# Reading a minibinder's interface with a bacterial cupin

The surface this binder covers is made of strands, neighboring loops and a short helical stretch, with hydrophobic side chains lying among charged and polar ones. It belongs to a bacterial cupin type-2 domain-containing protein.

Target sequence: MSDPRVIRREEVDSVQRAPGVSVASSVTKEVGATEISSGITTFQAGTSNTTHYHNAEESVIVIEGEGILMINGEENHVRQYDAAFITPGTDHRLINTGEVPFKIAWSYATVDVTRTLVDE

The starting minibinder has 80 residues: MSYEEEVLESALELVREMAKNAGKKEYPSSFQEELLQDLKFFLKKAIKKGDKKKIAKILSAIKLLNPESYKEEVIKYLKQ

Folding the sequences together gives this model.
Amino acid sequence: MSDPRVIRREEVDSVQRAPGVSVASSVTKEVGATEISSGITTFQAGTSNTTHYHNAEESVIVIEGEGILMINGEENHVRQYDAAFITPGTDHRLINTGEVPFKIAWSYATVDVTRTLVDE
Amino acid sequence: MSYEEEVLESALELVREMAKNAGKKEYPSSFQEELLQDLKFFLKKAIKKGDKKKIAKILSAIKLLNPESYKEEVIKYLKQ
């Protein structure tokens, strides 16, 4: 049985998952979560991740900067406090076309999220 | 180096870093699973291209990350 807690940002190691793209996973199976996971991804200026899809619903909220969210090949400009609902199996990609960091807060409806890369 | 190759090299470096930090840092299991799936994606592409050096490099990384997945991937590769 997991106890409620605050996970402090400084206690979460960031991992570079692509050039200029770092991920800090805060709410995880390891801290006791069973149904949701969440964290922050930071895209440095001019960087992006790779087109992919997940096995669960994803919620994304822009917390800093702005960028392009590609959904099934269509461009969607997103800016601070915009939210995106991404369904399982939906191809998506986030791109920072700007000159400042683009930060998102993400959540998945699973602690066992998968990521499947898609050829473009 | 192409962007795709940079992403692969970043994944390979992360696997090596995680192996070095085993017992010193804890990485979320979701990172490990996502990294494994990324490596499988690149392995499939390397096999299609017949790039034996890249295949060996990726399989070595999969072995470090998840030995059971390594065994499964080697069996698949040998059956082709």
């Amino acid at each position: 049985m997991s106890d409620p807690r605050v996970i402090r940002r400084e206690e979460v190691d960031s991992v570079q998952r692509a050039p200029g793209v770092s991920v800090a996973s805060s709410v995880t199976k390891e801290v006791g979560a069973t149904e949701i996971s969440s964290g922050i991804t930071t895209f440095q200026a001019g960087t992006s991740n790779t087109t992919h899809y997940h096995n669960a619903e994803e919620s994304v909220i822009v917390i800093e900067g702005e960028g392009i969210l590609m959904i099934n090949g269509e461009e969607n400009h997103v800016r601070q406090y915009d939210a995106a609902f991404i369904t399982p199996g939906t191809d998506h990609r986030l791109i920072n076309t700007g000159e400042v960091p683009f930060k998102i807060a993400w959540s998945y409806a699973t602690v066992d999220v998968t990521r499947t890369l898609v050829d473009e | 180096m192409s962007y795709e190759e940079e992403v692969l090299e970043s994944a390979l470096e992360l696997v090596r870093e995680m192996a070095k930090n085993a017992g010193k840092k804890e990485y979320p299991s979701s990172f490990q699973e996502e990294l494994l799936q990324d490596l499988k994606f690149f392995l499939k592409k390397a096999i299609k291209k017949g790039d034996k050096k890249k295949i060996a490099k990726i399989l070595s990384a999969i072995k470090l990350l998840n030995p059971e997945s390594y065994k499964e991937e080697v069996i698949k590769y040998l059956k082709q």

Every structure and every effect on binding described here comes from computation, and none from experiment. Each mutant is built on the baseline, the best design so far, and compared with it. Mutations are always in the binder.

## E6Q

Glu6, in the binder's first helix, rests against target Pro19. Does it matter if glutamine takes away its charge?

The mutant ranks about the same, and Glu6 stays. Gln6 only grazes Pro19, which suggests that neither the charge nor this contact contributes much.

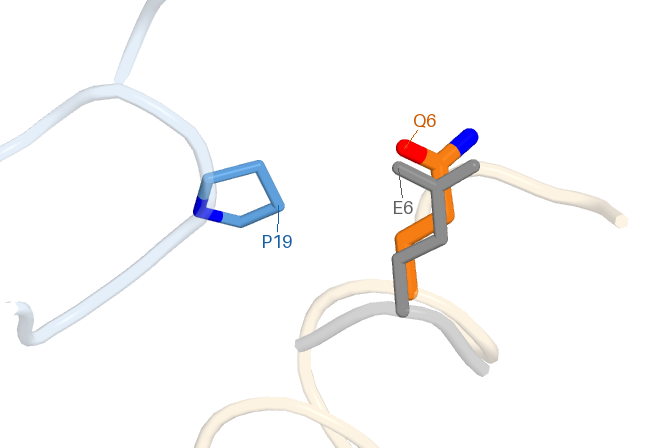
E6Q beside target Pro19, with the old side chain in gray, the new one in orange and target residues in blue. Throughout, dashed lines are the polar contacts of just the one model drawn; the text follows the consensus of the predictions, so the two can differ.

## F31L

In the second helix, Phe31 lies against target Val15, Val23 and Ser25. What happens when leucine replaces the ring?

The mutant is predicted to bind more tightly, and F31L enters the baseline. Leu31 keeps Val15, gives up Val23 and Ser25, and touches target Arg17. A smaller hydrophobic group may settle more easily against these strands.

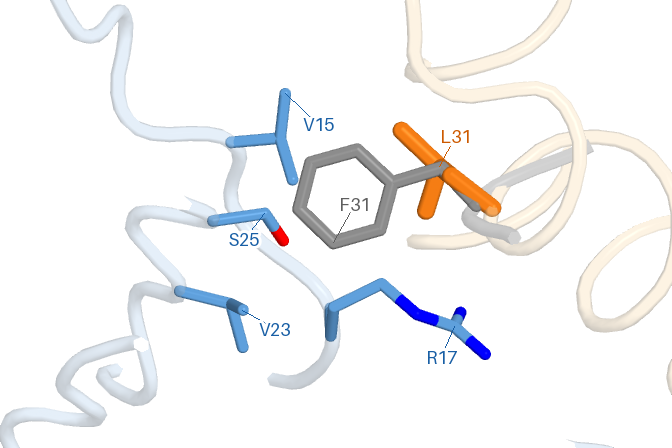
F31L with target Val15, Arg17, Val23 and Ser25.

## F41G

Farther along that helix, Phe41 covers the target's loop residues Leu117, Val118 and Asp119. How does glycine fare here?

It comes out behind in the prediction. Gly41 makes no lasting contact, and binder Glu6 leaves target Pro19. Lost hydrophobic packing is the likely cost, perhaps along with glycine's tendency to loosen a helix.

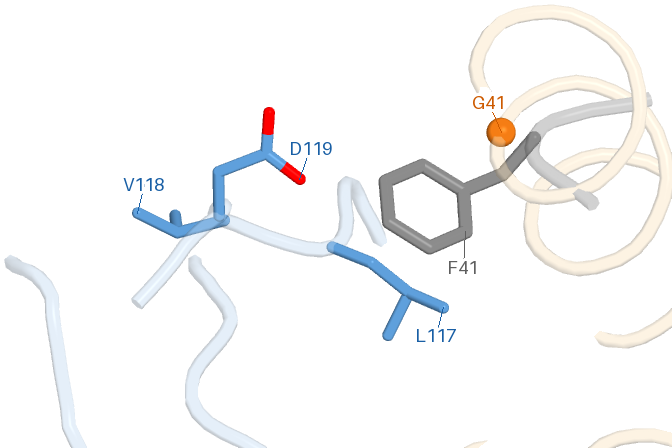
F41G with target Leu117, Val118 and Asp119.

## L35W

Leu35, also in the second helix, only brushes target Arg17. What does a much larger tryptophan do?

This mutant ranks far worse. The complex cannot be modelled reliably, so there are no new contacts to interpret. The ring may simply be too bulky for the site.

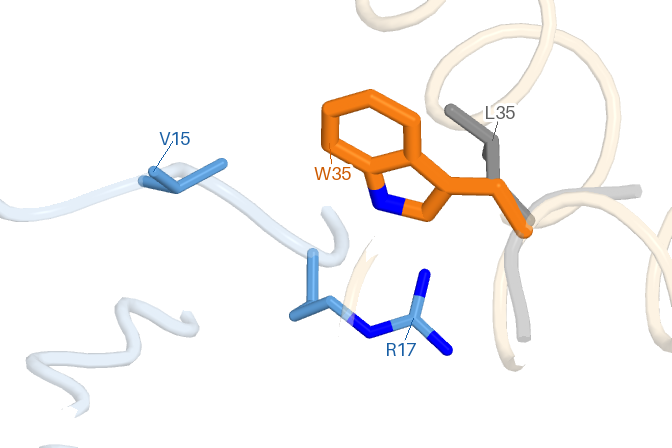
L35W with target Val15 and Arg17.

## S10A

Ser10 in the first helix sits against target Ala18. Does removing its hydroxyl change anything?

The prediction hardly moves, and the baseline keeps serine. Ala10 makes the same contact, so the hydroxyl appears dispensable.

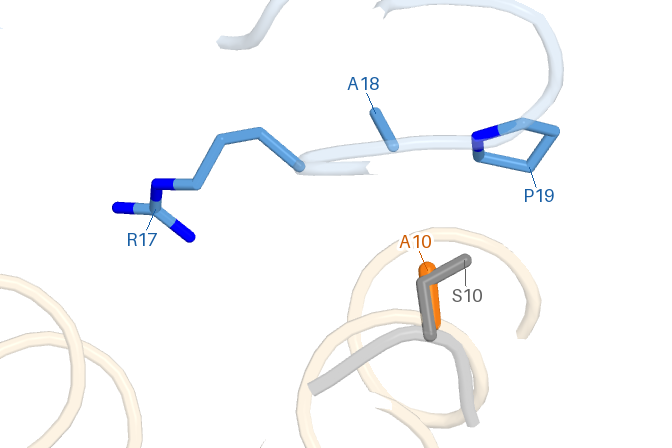
S10A with target Arg17, Ala18 and Pro19.

## P28Q

Pro28, in the loop before the second helix, leans on target Thr28. How does a flexible, polar glutamine compare?

The mutation is computed to be unfavorable. Gln28 trades Thr28 for a hydrogen bond to the backbone of target Ser25 and contact with target Glu30. Binder Tyr3 and Lys45 also gain packing, but these additions may not repay the loss of proline's fit and rigidity.

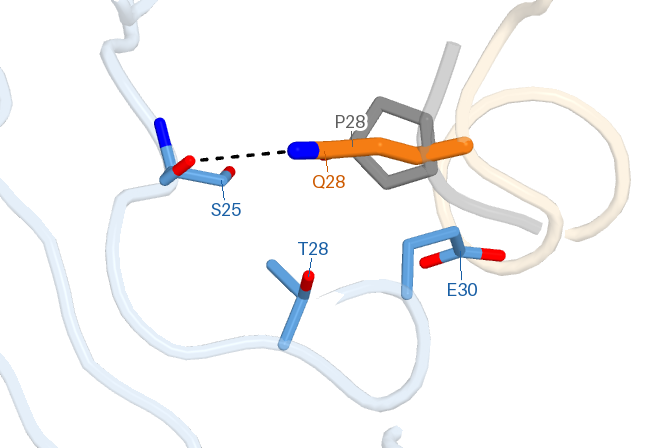
P28Q with target Ser25, Thr28 and Glu30.

## V7A

Val7 in the first helix makes only glancing contact with target Pro19 and Thr50. What comes of trimming it to alanine?

Predicted binding is weaker. Ala7 skims target Arg17 and Thr50, while binder Tyr3 gains packing against target Ser48. The contacts do not clearly explain the loss.

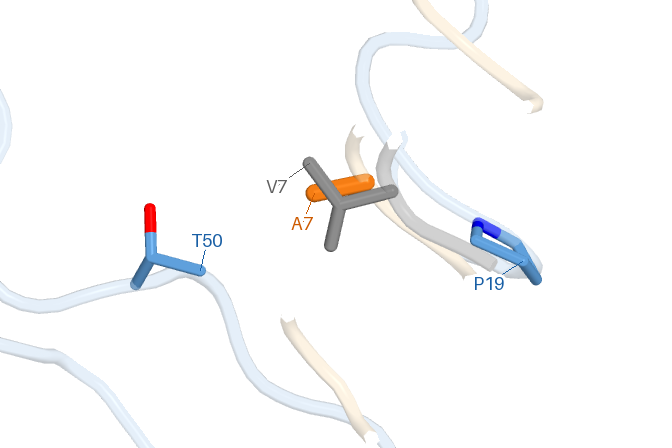
V7A with target Pro19 and Thr50.

## E4Q

Near the start of the first helix, Glu4 lies close to target Asp119, which is also negative. What follows from a switch to glutamine?

The mutant comes out ahead in the prediction, making F31L/E4Q the baseline. Gln4 lies against target Thr50 and hydrogen-bonds to the backbone of target Val118. The neutral amide probably helps by relieving repulsion and supplying a hydrogen-bond donor.

The neighbors shift too. Binder Tyr3 exchanges its hydrogen bond to target Ser48 for packing against Ser48 and Arg93, and binder Ser10 moves from target Ala18 to Arg17.

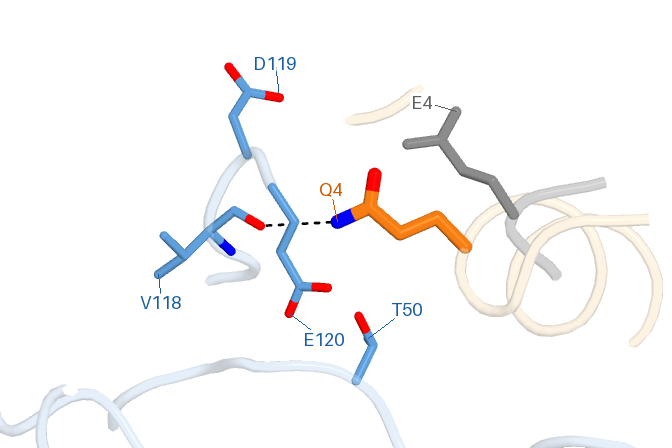
E4Q with target Thr50, Val118, Asp119 and Glu120.

## L14M

Leu14 in the first helix meets Val15 on a target strand. Is methionine, also hydrophobic, any different?

It is predicted to bind far more weakly. Met14 still touches Val15, although binder Pro28 loses target Thr28. The contacts hardly account for so large an effect, but leucine's branched shape may seat the helix better than a flexible chain does.

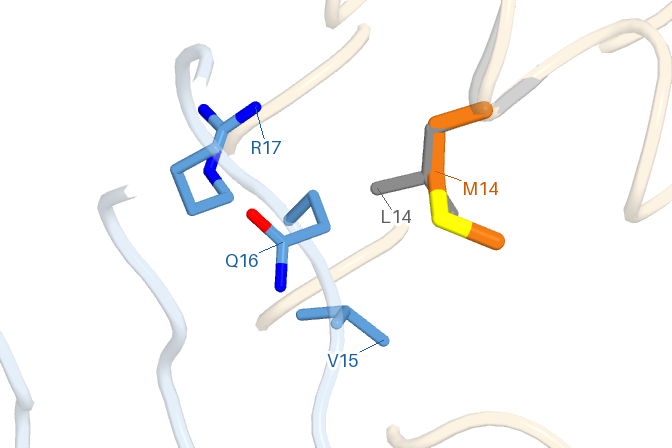
L14M with target Val15, Gln16 and Arg17.

## V7E

In the current baseline, Val7 rests on target Thr50. What if a charged glutamate takes its place?

The mutant ranks better, and the baseline becomes F31L/E4Q/V7E. Glu7 keeps the packing, hydrogen-bonds to the side chain and backbone of Thr50, and forms a salt bridge with target Arg115. Its carboxylate seems to satisfy polar partners that neither valine nor alanine can.

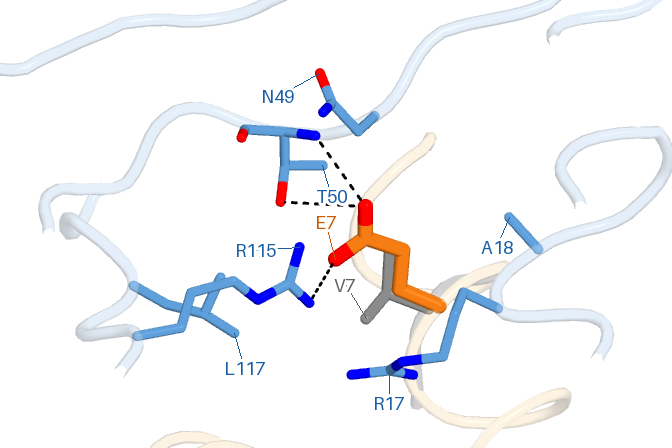
V7E with target Arg17, Ala18, Asn49, Thr50, Arg115 and Leu117.

## D38P

Asp38 in the second helix forms salt bridges with target Arg17 and Arg115 and touches target Leu117. How does the interface respond to proline?

The mutant falls far behind in the prediction. Pro38 retains only Leu117, and binder Gln4 loses its hydrogen bond to target Val118. The missing charge probably matters, and proline may also distort the helix.

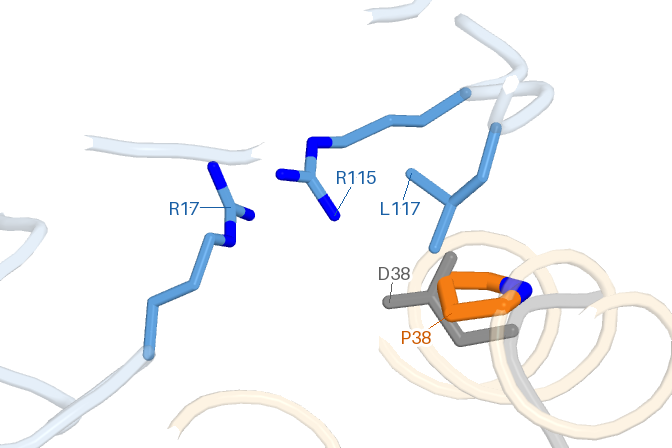
D38P with target Arg17, Arg115 and Leu117.

## Y3F

Tyr3 in the first helix lies against target Ser48 and Arg93. What changes with phenylalanine, the same ring without a hydroxyl?

Predicted binding is essentially unchanged, so Tyr3 remains. Phe3 keeps Ser48 but not Arg93, implying that the hydroxyl and the arginine contact add little.

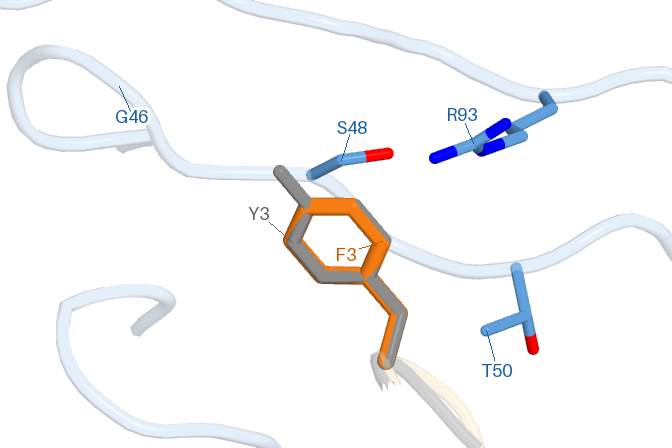
Y3F with target Gly46, Ser48, Thr50 and Arg93.

## Q4E

Gln4 now touches target Thr50 and Glu120 and hydrogen-bonds to the backbone of Val118. With binder Glu7 in place, how does a return to glutamate fare?

It ranks worse. Glu4 keeps Thr50, but loses Glu120 and the hydrogen bond and again sits near target Asp119. This supports the idea that an acidic loop disfavors another negative charge.

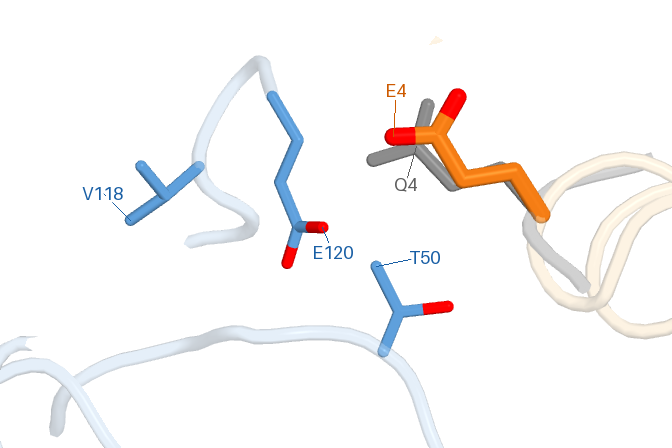
Q4E with target Thr50, Val118 and Glu120.

## F41E

Phe41 still spans target Leu117, Val118 and Asp119. What does glutamate do in its place?

The change is computed to be strongly unfavorable. Glu41 finds no stable partner and binder Asp38 loses Leu117, although binder Gln37 picks up target Thr114 and Arg115. As with glycine, the ring's packing is gone, and a charge probably suits this hydrophobic patch beside an aspartate poorly.

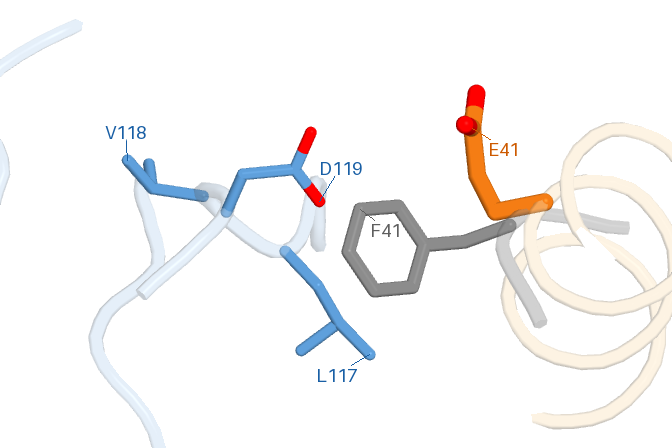
F41E with target Leu117, Val118 and Asp119.

## L14N

Asparagine is close to leucine in size, but polar. How does it serve at position 14, where leucine contacts target Val15?

The mutant ranks far worse. Asn14 leaves Val15 to hydrogen-bond with the backbone of target Gln16, and binder Asp38 loses its salt bridge to target Arg17. Taken with methionine, this suggests that the site needs both hydrophobicity and a particular shape.

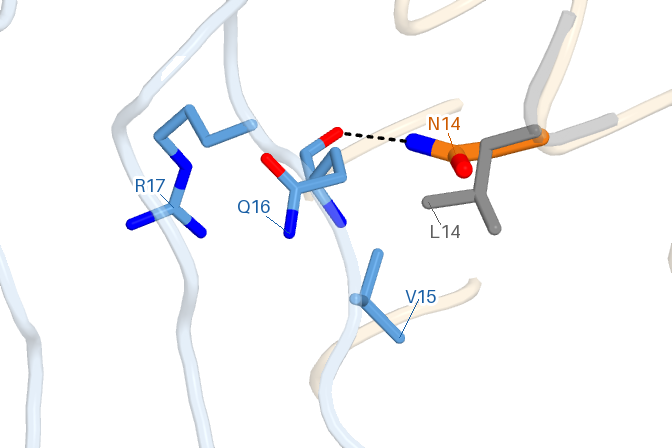
L14N with target Val15, Gln16 and Arg17.

## D38I

Asp38 touches target Leu117 as well as pairing with Arg17 and Arg115. What is the effect of a hydrophobic isoleucine?

Much weaker binding is predicted. Ile38 holds on to Leu117, but the salt bridges vanish and packing shifts elsewhere. Since isoleucine and proline both fare so poorly, the lost carboxylate is the likeliest shared cause.

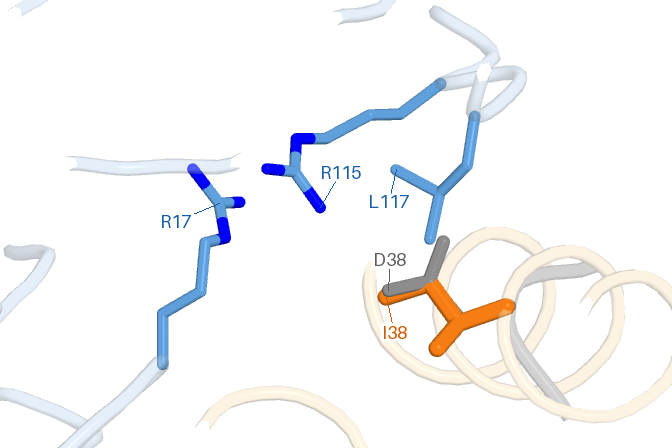
D38I with target Arg17, Arg115 and Leu117.

## S29L

At the start of the second helix, Ser29 hydrogen-bonds to target Glu30 through both its backbone and its hydroxyl. Where does leucine leave the design?

It comes out far behind in the prediction. Leu29 keeps only the backbone bond, and binder Pro28 slips off target Thr28. The small hydroxyl side chain probably helps anchor this end of the helix.

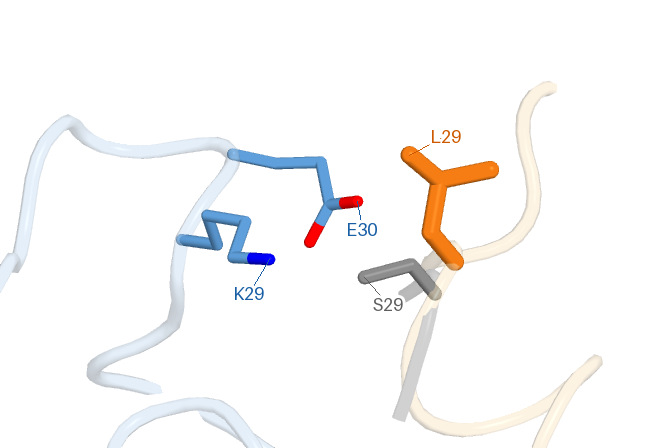
S29L with target Lys29 and Glu30.

## Q4T

Gln4 reaches target Thr50, Glu120 and the backbone of Val118. How does threonine, also neutral and polar but shorter, compare?

The mutant is predicted to bind much more weakly. Thr4 scarcely reaches Thr50, and binder Glu7 loses its salt bridge to target Arg115. Neutrality alone seems insufficient without the length to reach the loop.

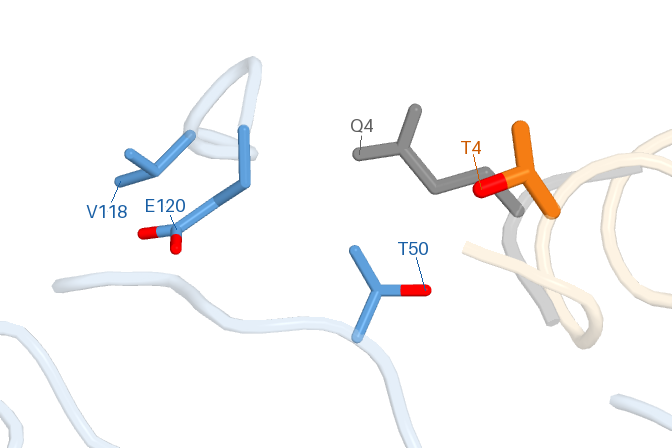
Q4T with target Thr50, Val118 and Glu120.

## Q4Y

Tyrosine is long and can donate a hydrogen bond. What happens when it replaces Gln4 against target Thr50, Val118 and Glu120?

It ranks far worse. Yet Tyr4 rests on Thr50 and hydrogen-bonds to the backbones of Val118 and Glu120, so the contacts do not explain the result. Accommodating the rigid ring may carry a cost that glutamine avoids.

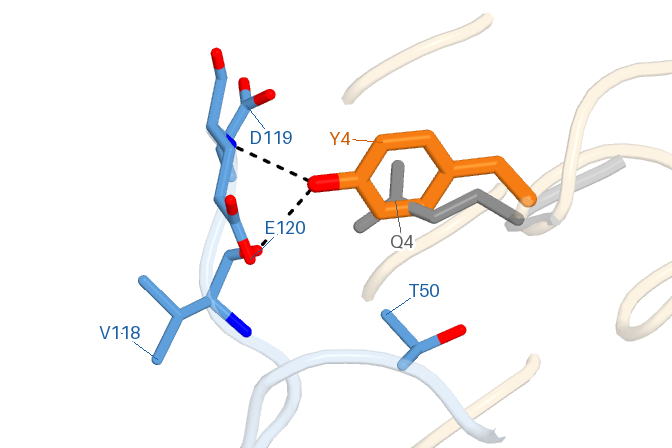
Q4Y with target Thr50, Val118, Asp119 and Glu120.

## E4Q/V7E/F31L

The best design overall carries E4Q/V7E/F31L. It ranks far better than the starting design, and its interface is predicted with confidence.

Final sequence: MSYQEEELESALELVREMAKNAGKKEYPSSLQEELLQDLKFFLKKAIKKGDKKKIAKILSAIKLLNPESYKEEVIKYLKQ

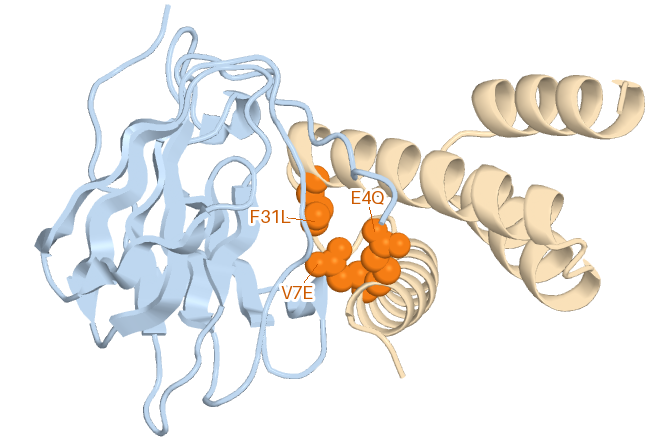
The whole final complex, with the target in pale blue, the binder in pale orange and the side chains changed by E4Q/V7E/F31L as orange spheres.

## What does this target want from a binder?

The predictions favor acidic side chains facing the target's arginines. Binder Asp38 and Glu34 pair with target Arg17 and Arg115, though Glu34 is untested by mutation, and binder Glu7 links target Arg115 and Thr50. Near target Asp119 the preference changes, and binder position 4 does best with a neutral, flexible glutamine that reaches the target backbone.

They also favor well-fitted hydrophobic groups: binder Leu14 and Leu31 on target Val15, and binder Phe41 across target Leu117 to Asp119. Where the second helix begins, binder Pro28 and Ser29 suit target Thr28 and Glu30. Binder positions 3, 6 and 10 tolerate the conservative changes tried.

The predictions argue against negative charge at binder positions 4 and 41, shrinking position 7, tryptophan at 35, and giving up the proline at 28, the hydroxyl at 29, the carboxylate at 38 or the ring at 41. At positions 4 and 14, neither similar chemistry nor an added hydrogen bond appears to make up for a side chain of different length or shape.